Researcher: The target is the thiamine biosynthesis protein ThiS from Acinetobacter: MSEINIQIEAYGGVTRFLPAETIHLKVENPIQVEQVLNQLIKKHPQAEQAVSLCACAIGENIISRQNTIDLDCTLVLLSPVAGG

The starting binder is a nanobody: QVQLVESGGGLVQAGGSLRLSCAASGFTSSRVLMNWFRRAPGKEREFVAAIWGRKIITFYTDSVQGRFTISRDHAKNTVSLQMNSLRPEDTAVYYCAASDPTGIDGLGYWGQGTRVTVSA

Computed backbone of the complex, before any changes:
């Protein structure tokens, strides 16, 4: 049984709907980015719309929601759009 | 104290160009999302462009893609918006805005704005 820790680092309007403290998600390995975001939304349902509009990055590279994560990392959510 | 000061606005004829600048100070983190927003008369503020990271990740609203370029000068701690092929519908007050990872309750930092008028 293999699990990894994903840290969430959010920027922009999405931060209004997430807690101020650093978010860590313990997830199965491997996992798609989309499924990590589904777990985040499950914990913070009020963030669903904002999270759905975010661009995603790892290590300053844009990644798609279909990408697979297979090691501990920081998933960056970039919300430059709407809602301030 | 975080401060954002916009400059470079003015009056320009359609088809012309302007370069806006945003001087930023007071940030404690190098990981900051820098944004340009605009508000046209009688309309709500809308997103224009954003820039993030050292490898330069950029975002643009559809109506300005290909015409506007956001850039950052780390040495001068400035963010610029090069606006080419301007149209009357680009007329607005342009705002520089910033978000950092320590932001509380989604508070962004905003400048006071710089006016851009594009005449037909």
């Amino acid at each position: 049984m293999s699990e990894i820790n994903i840290q969430i680092e959010a920027y922009g309007g999405v931060t209004r709907f997430l807690p101020a403290e650093t978010i860590h998600l313990k997830v199965e390995n491997p996992i798609q980015v989309e499924q990590v975001l589904n777990q985040l939304i499950k914990k913070h349902p009020q963030a669903e719309q904002a999270v759905s509009l975010c661009a995603c990055a790892i290590g300053e590279n844009i990644i798609s929601r279909q990408n697979t994560i297979d090691l501990d990392c920081t998933l960056v959510l970039l919300s430059p759009v709407a809602g301030g | 104290q975080v401060q954002l000061v916009e400059s470079g606005g003015g009056l320009v004829q359609a088809g012309g160009s302007l370069r806006l600048s945003c001087a930023a100070s007071g940030f404690t983190s190098s990981r900051v999302l820098m944004n340009w927003f605009r508000r046209a008369p009688g309309k709500e503020r809308e997103f224009v462009a954003a820039i993030w990271g050292r490898k330069i990740i950029t975002f643009y609203t559809d109506s300005v893609q290909g015409r506007f370029t956001i850039s950052r000068d780390h040495a001068k701690n400035t963010v610029s918006l090069q606006m080419n092929s301007l149209r009357p519908e680009d007329t607005a007050v342009y705002y520089c805005a910033a978000s950092d990872p320590t932001g509380i309750d989604g508070l962004g930092y905003w400048g006071q704005g710089t006016r851009v008028t594009v005449s037909a």

How does it sit, numbering each chain sequentially rather than by an antibody scheme?

Modeller: Binder L33, F47, A50, W52 and F59 cover a largely hydrophobic patch including target Y11, L78 and P80. CDR1 also reaches target E9, CDR2 lies against target E60, and CDR3 hydrogen-bonds to target G12 and T15. Every structure and outcome here is computed, with nothing measured in a lab.

Researcher: Binder R31 forms a salt bridge with target E9. Is the R31→K mutant a poorer binder than the start?

Modeller: Yes, it is predicted to be poorer, so R31 stays. No reliable pose emerges, but positive charge alone seems insufficient here.

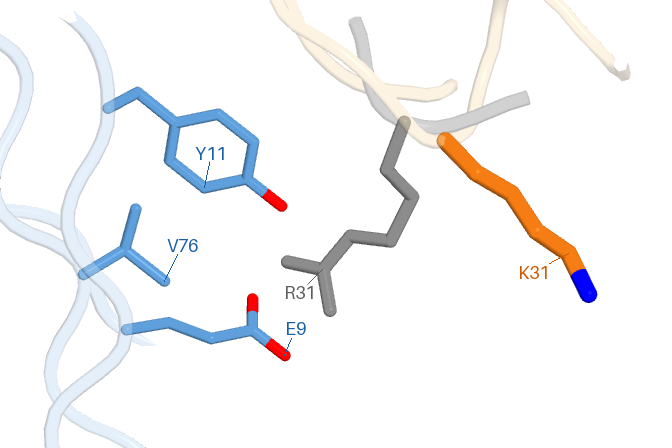
R31→K near target E9, Y11 and V76, with the old side chain gray, the new one orange and target residues blue. These views use one predicted model apiece and draw its polar contacts as dashes; some don't hold up in repeat predictions, and the text doesn't count them.

Researcher: Binder D100 grazes target Y11. Would D100→L bind more weakly or more strongly?

Modeller: More strongly, by prediction, making it the running best. The leucine only brushes target A10 and Y11, so the benefit may come from removing a negative charge at the interface's edge.

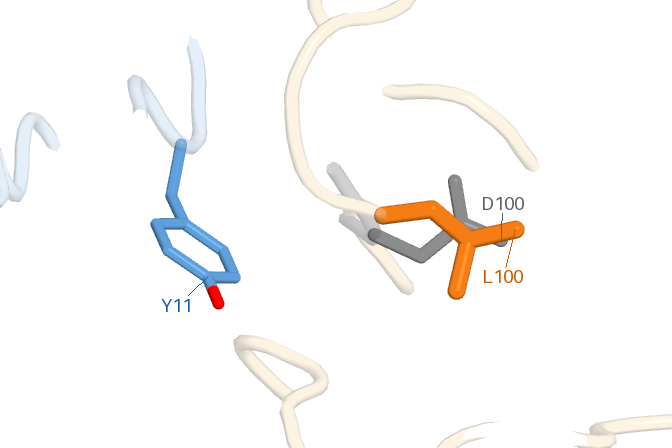
D100→L beside target Y11.

Researcher: Binder W52 rests against target Y11, E60, V76 and L78. True or false: W52→K would favor binding.

Modeller: False; predicted binding falls sharply, and W52 stays. There is no dependable pose, but a slim, charged lysine probably cannot replace a broad ring on this mostly nonpolar surface.

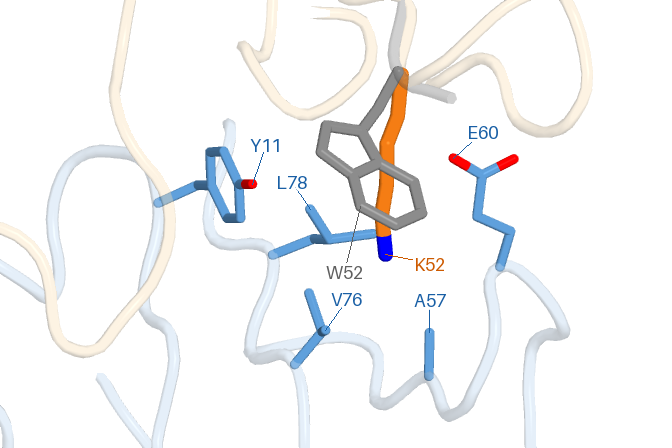
W52→K laid onto the earlier pose, with target Y11, A57, E60, V76 and L78.

Researcher: Back at binder R31, the partner of target E9, what happens with R31→Y?

Modeller: Binding is expected to decrease, so arginine remains. Tyrosine skims target Y11 without the salt bridge, and CDR3 contacts shift. Both substitutions suggest that arginine's reach and charged tip matter together.

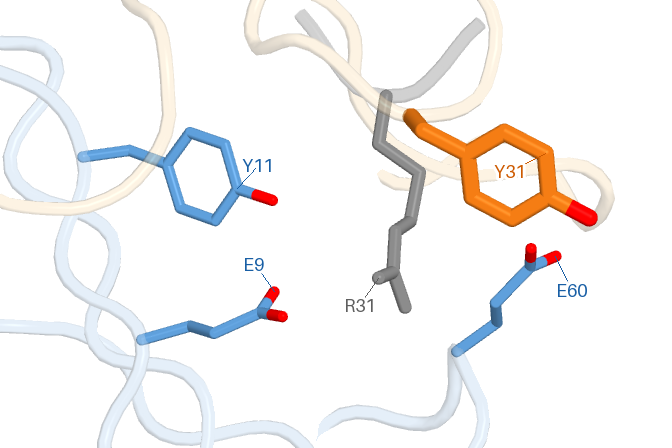
R31→Y with target E9, Y11 and E60.

Researcher: In the running best, binder K55 hydrogen-bonds to target N61. Is K55→H harmful or helpful?

Modeller: Neither, the prediction says, so K55 is retained. Histidine instead lies against target E60 and hydrogen-bonds to it, plausibly an even trade.

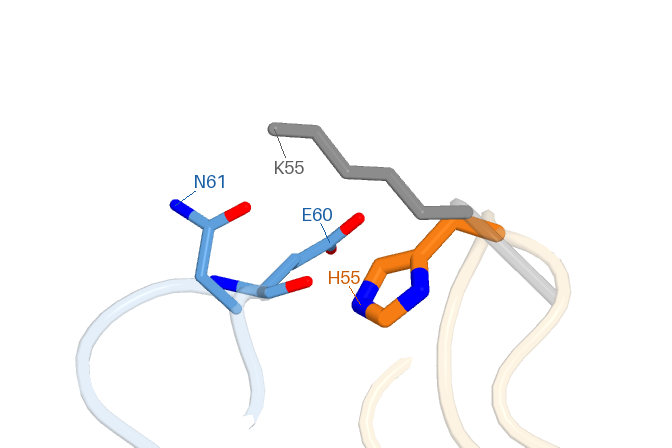
K55→H beside target E60 and N61.

Researcher: Binder L33 contacts target Y11, while binder F59 covers target A55, L78 and P80. Is L33→I with F59→T worth it?

Modeller: Probably not; binding is predicted to fall steeply, and the pair is dropped. The pose is uncertain. Losing the aromatic ring could strip away hydrophobic packing, but neither mutation can be blamed alone.

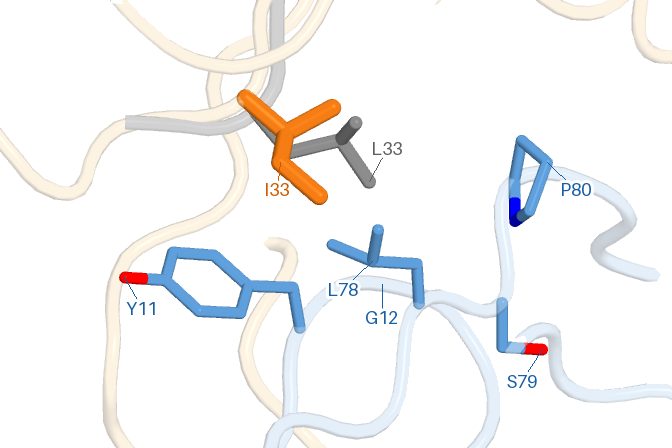
L33→I laid onto the earlier pose, with target Y11, G12, L78, S79 and P80.

Researcher: Binder V32 has only glancing contact with target Y11. Is V32→Y a poorer binder than the running best?

Modeller: Yes, poorer as modelled, so valine stays. Tyrosine adds no real packing, while the salt bridge to target E9 and hydrogen bonds to target G12 and T15 disappear. Other hydrogen bonds form, but its bulk may unsettle neighboring loops.

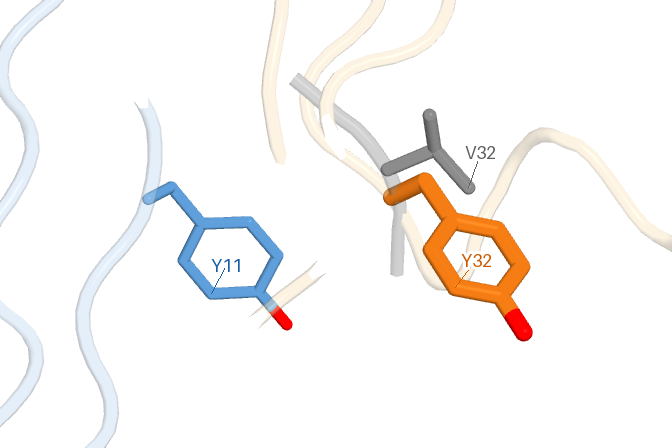
V32→Y beside target Y11.

Researcher: Binder G53 just reaches target E60. Would G53→N weaken or strengthen binding?

Modeller: Weaken it, according to the prediction, so glycine remains. Asparagine settles against target E60, but binder W52 and R54 lose their contacts there, including a backbone hydrogen bond. A side chain here probably crowds its neighbors.

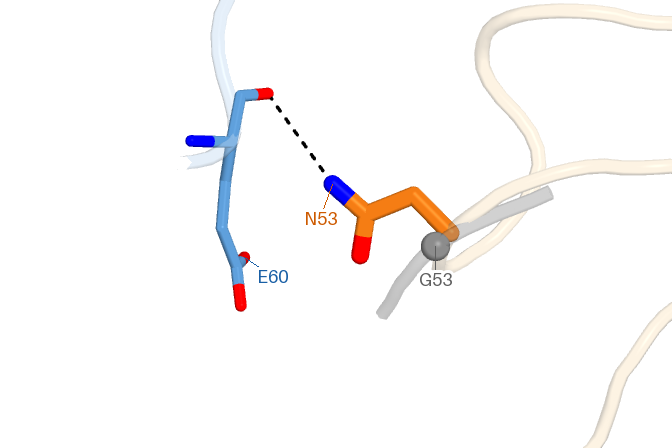
G53→N beside target E60.

Researcher: Binder T102 and I104 both skim target A20. True or false: T102→G with I104→R would favor binding.

Modeller: True, as computed, and the pair joins the running best. Binder G102 has no consistent contact, while R104 leans on target A20. Binder R31 and N35 gain hydrogen bonds to target Y11 and P80 respectively, and binder F37 meets target G83. The nanobody may seat better overall, though the credit cannot be divided.

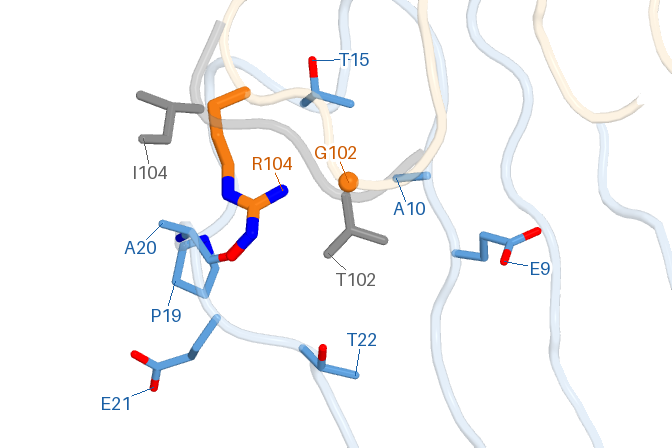
T102→G and I104→R, with target residues including T15, P19, A20 and E21.

Researcher: Binder R104 now rests on target A20, and binder L107 brushes target G12, P80, A82 and G83. What happens with R104→P plus L107→A?

Modeller: Predicted binding decreases greatly, so neither is kept. Proline grazes target T15, alanine makes no lasting contact, and binder L33 and N35 lose hold of target P80. A stiffened loop, a shortened side chain or both could be responsible.

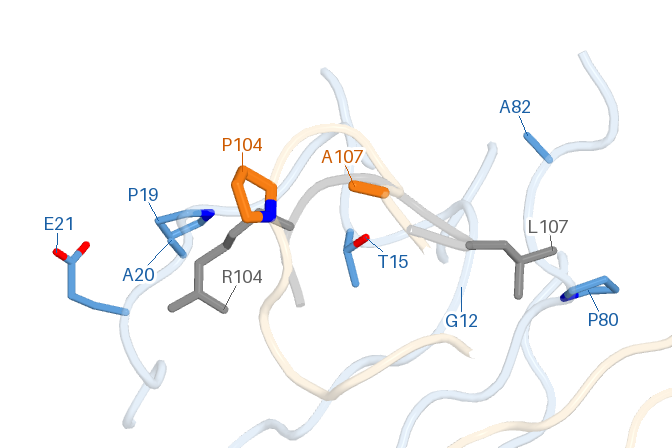
R104→P and L107→A, with target residues including G12, T15, A20 and P80.

Researcher: Given those same light contacts of binder L107, is L107→F harmful or helpful?

Modeller: Helpful, in the prediction, and it becomes the running best. The ring lies against target G12. Glycine leaves its backbone exposed, which likely suits a flat aromatic face.

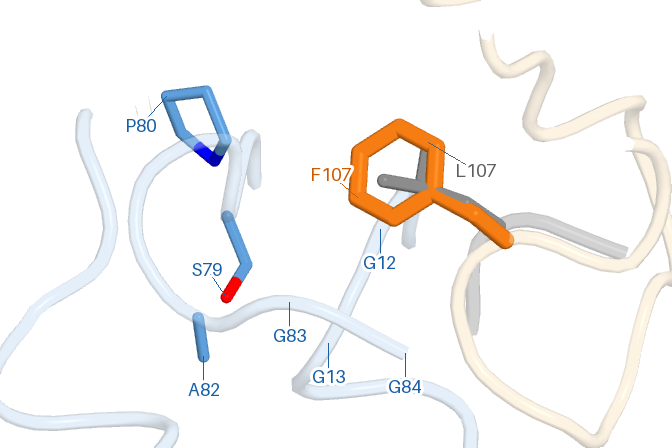
L107→F, with target residues including G12, G13, P80 and G83.

Researcher: Binder G102 now lightly touches target A20. Is G102→R worth making?

Modeller: Not for binding; no real change is expected, and glycine stays. Arginine only brushes target A20 and T22, suggesting a peripheral position with room to spare.

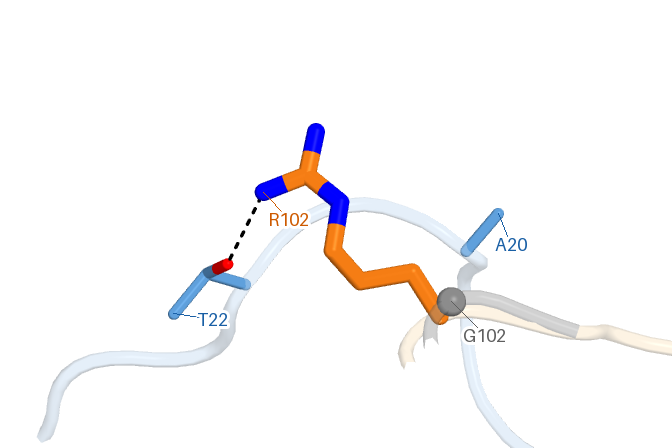
G102→R near target A20 and T22.

Researcher: Binder I56 makes no consistent target contact. Is the I56→G mutant a poorer binder?

Modeller: No, it is predicted to be better and is carried forward. Glycine scarcely reaches target E60, and binder W52 stops packing against that residue. These contacts don't explain the gain; extra backbone freedom in CDR2 is one possibility.

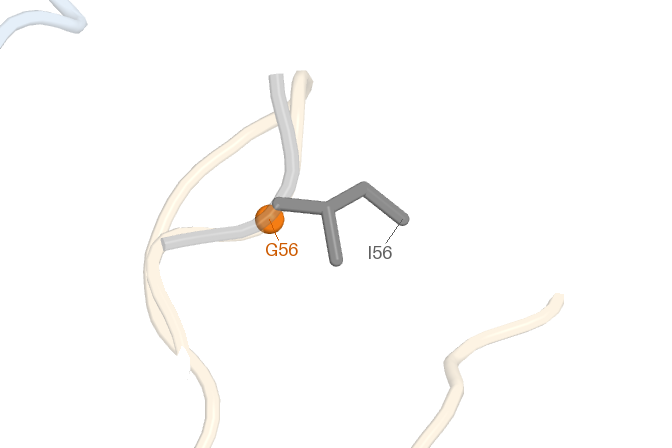
I56→G, with no target residue close enough to be drawn.

Researcher: Binder A50 sits against target P80. Would A50→W bind more weakly or more strongly?

Modeller: Far more weakly, as modelled, so alanine remains. Tryptophan reaches target A55, L78 and P80, but binder L33 and N35 lose target P80, and binder I57 loses target L78. The large ring probably wedges apart a snug interface.

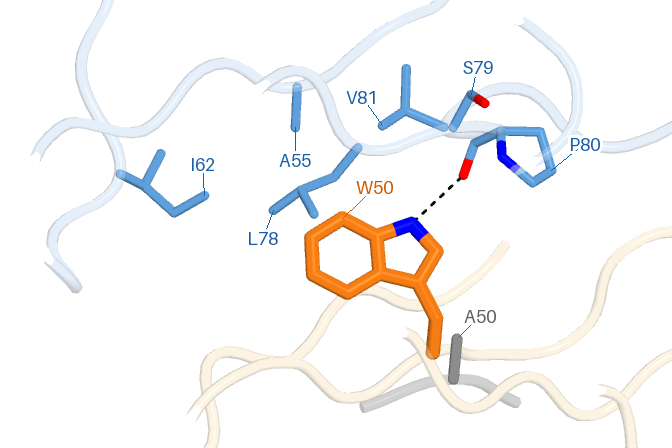
A50→W, with target residues including A55, L78 and P80.

Researcher: Binder W52 still covers target Y11, V76 and L78. True or false: W52→L would favor binding.

Modeller: False; a large loss is predicted, and tryptophan stays. Leucine retains only target Y11, and despite some new packing elsewhere, hydrogen bonds to target Y11 and P80 vanish. Taken with the lysine mutant, this suggests the position needs breadth as well as hydrophobicity.

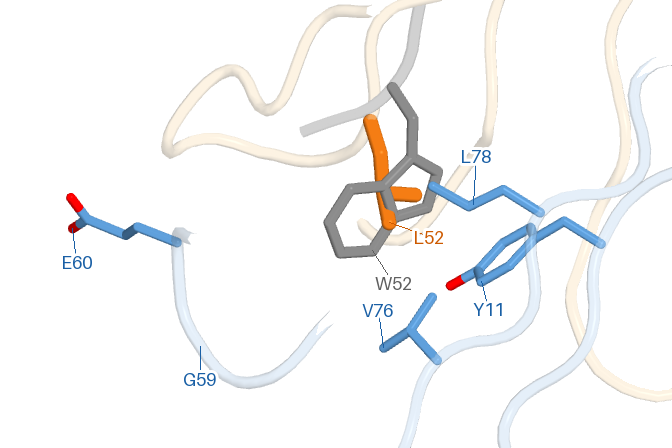
W52→L with target Y11, G59, E60, V76 and L78.

Researcher: Binder V32 grazes target Y11, and binder F59 rests on target A55, L78 and P80. What does V32→Y with F59→Y do to binding?

Modeller: It drops sharply in the prediction, so the running best stands. Binder Y32 has no stable contact. Binder Y59 keeps target A55 and L78 and hydrogen-bonds to the latter's backbone, but loses target P80, as do binder L33 and N35. That disruption may explain the fall, but V32→Y was already unfavorable in an earlier design, so the share of F59→Y is unclear.

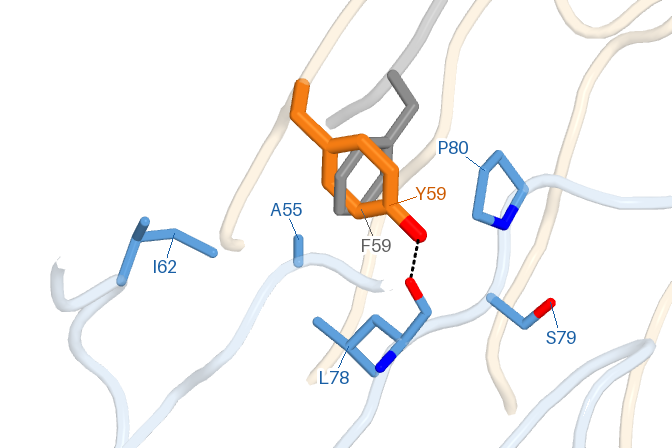
F59→Y with target A55, I62, L78, S79 and P80.

Researcher: Which design is best overall?

Modeller: The one carrying I56→G, D100→L, T102→G, I104→R and L107→F. Its interface is confidently modelled, and it is predicted to bind far better than the start: QVQLVESGGGLVQAGGSLRLSCAASGFTSSRVLMNWFRRAPGKEREFVAAIWGRKGITFYTDSVQGRFTISRDHAKNTVSLQMNSLRPEDTAVYYCAASLPGGRDGFGYWGQGTRVTVSA

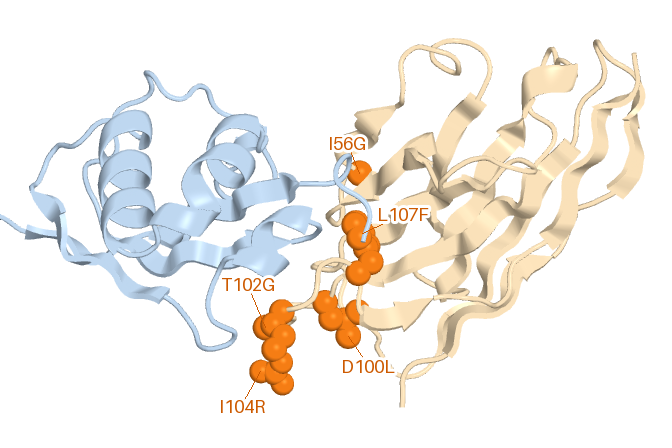
The final complex, with the target pale blue, the binder pale orange and side chains that differ from the start as orange spheres.

Researcher: What does this target want from a binder?

Modeller: The predictions favor close hydrophobic cover over target Y11, V76, L78 and P80. On the binder, that means a broad tryptophan at 52 and a small residue at 50, probably with L33 and F59, though those were changed only in double mutants. They also favor arginine at binder 31 facing target E9, and phenylalanine at binder 107 over target G12.

Around that core, the binder fares better with leucine than aspartate at 100, with glycines at 53 and 56, and with G102 and R104 together. Binder positions 55 and 102 tolerate some change. Avoid adding bulk at binder 32, 50 or 53, shrinking W52, or pairing proline at 104 with alanine at 107. Above all, the predictions favor preserving the contacts around target P80, whose loss repeatedly accompanies the largest setbacks.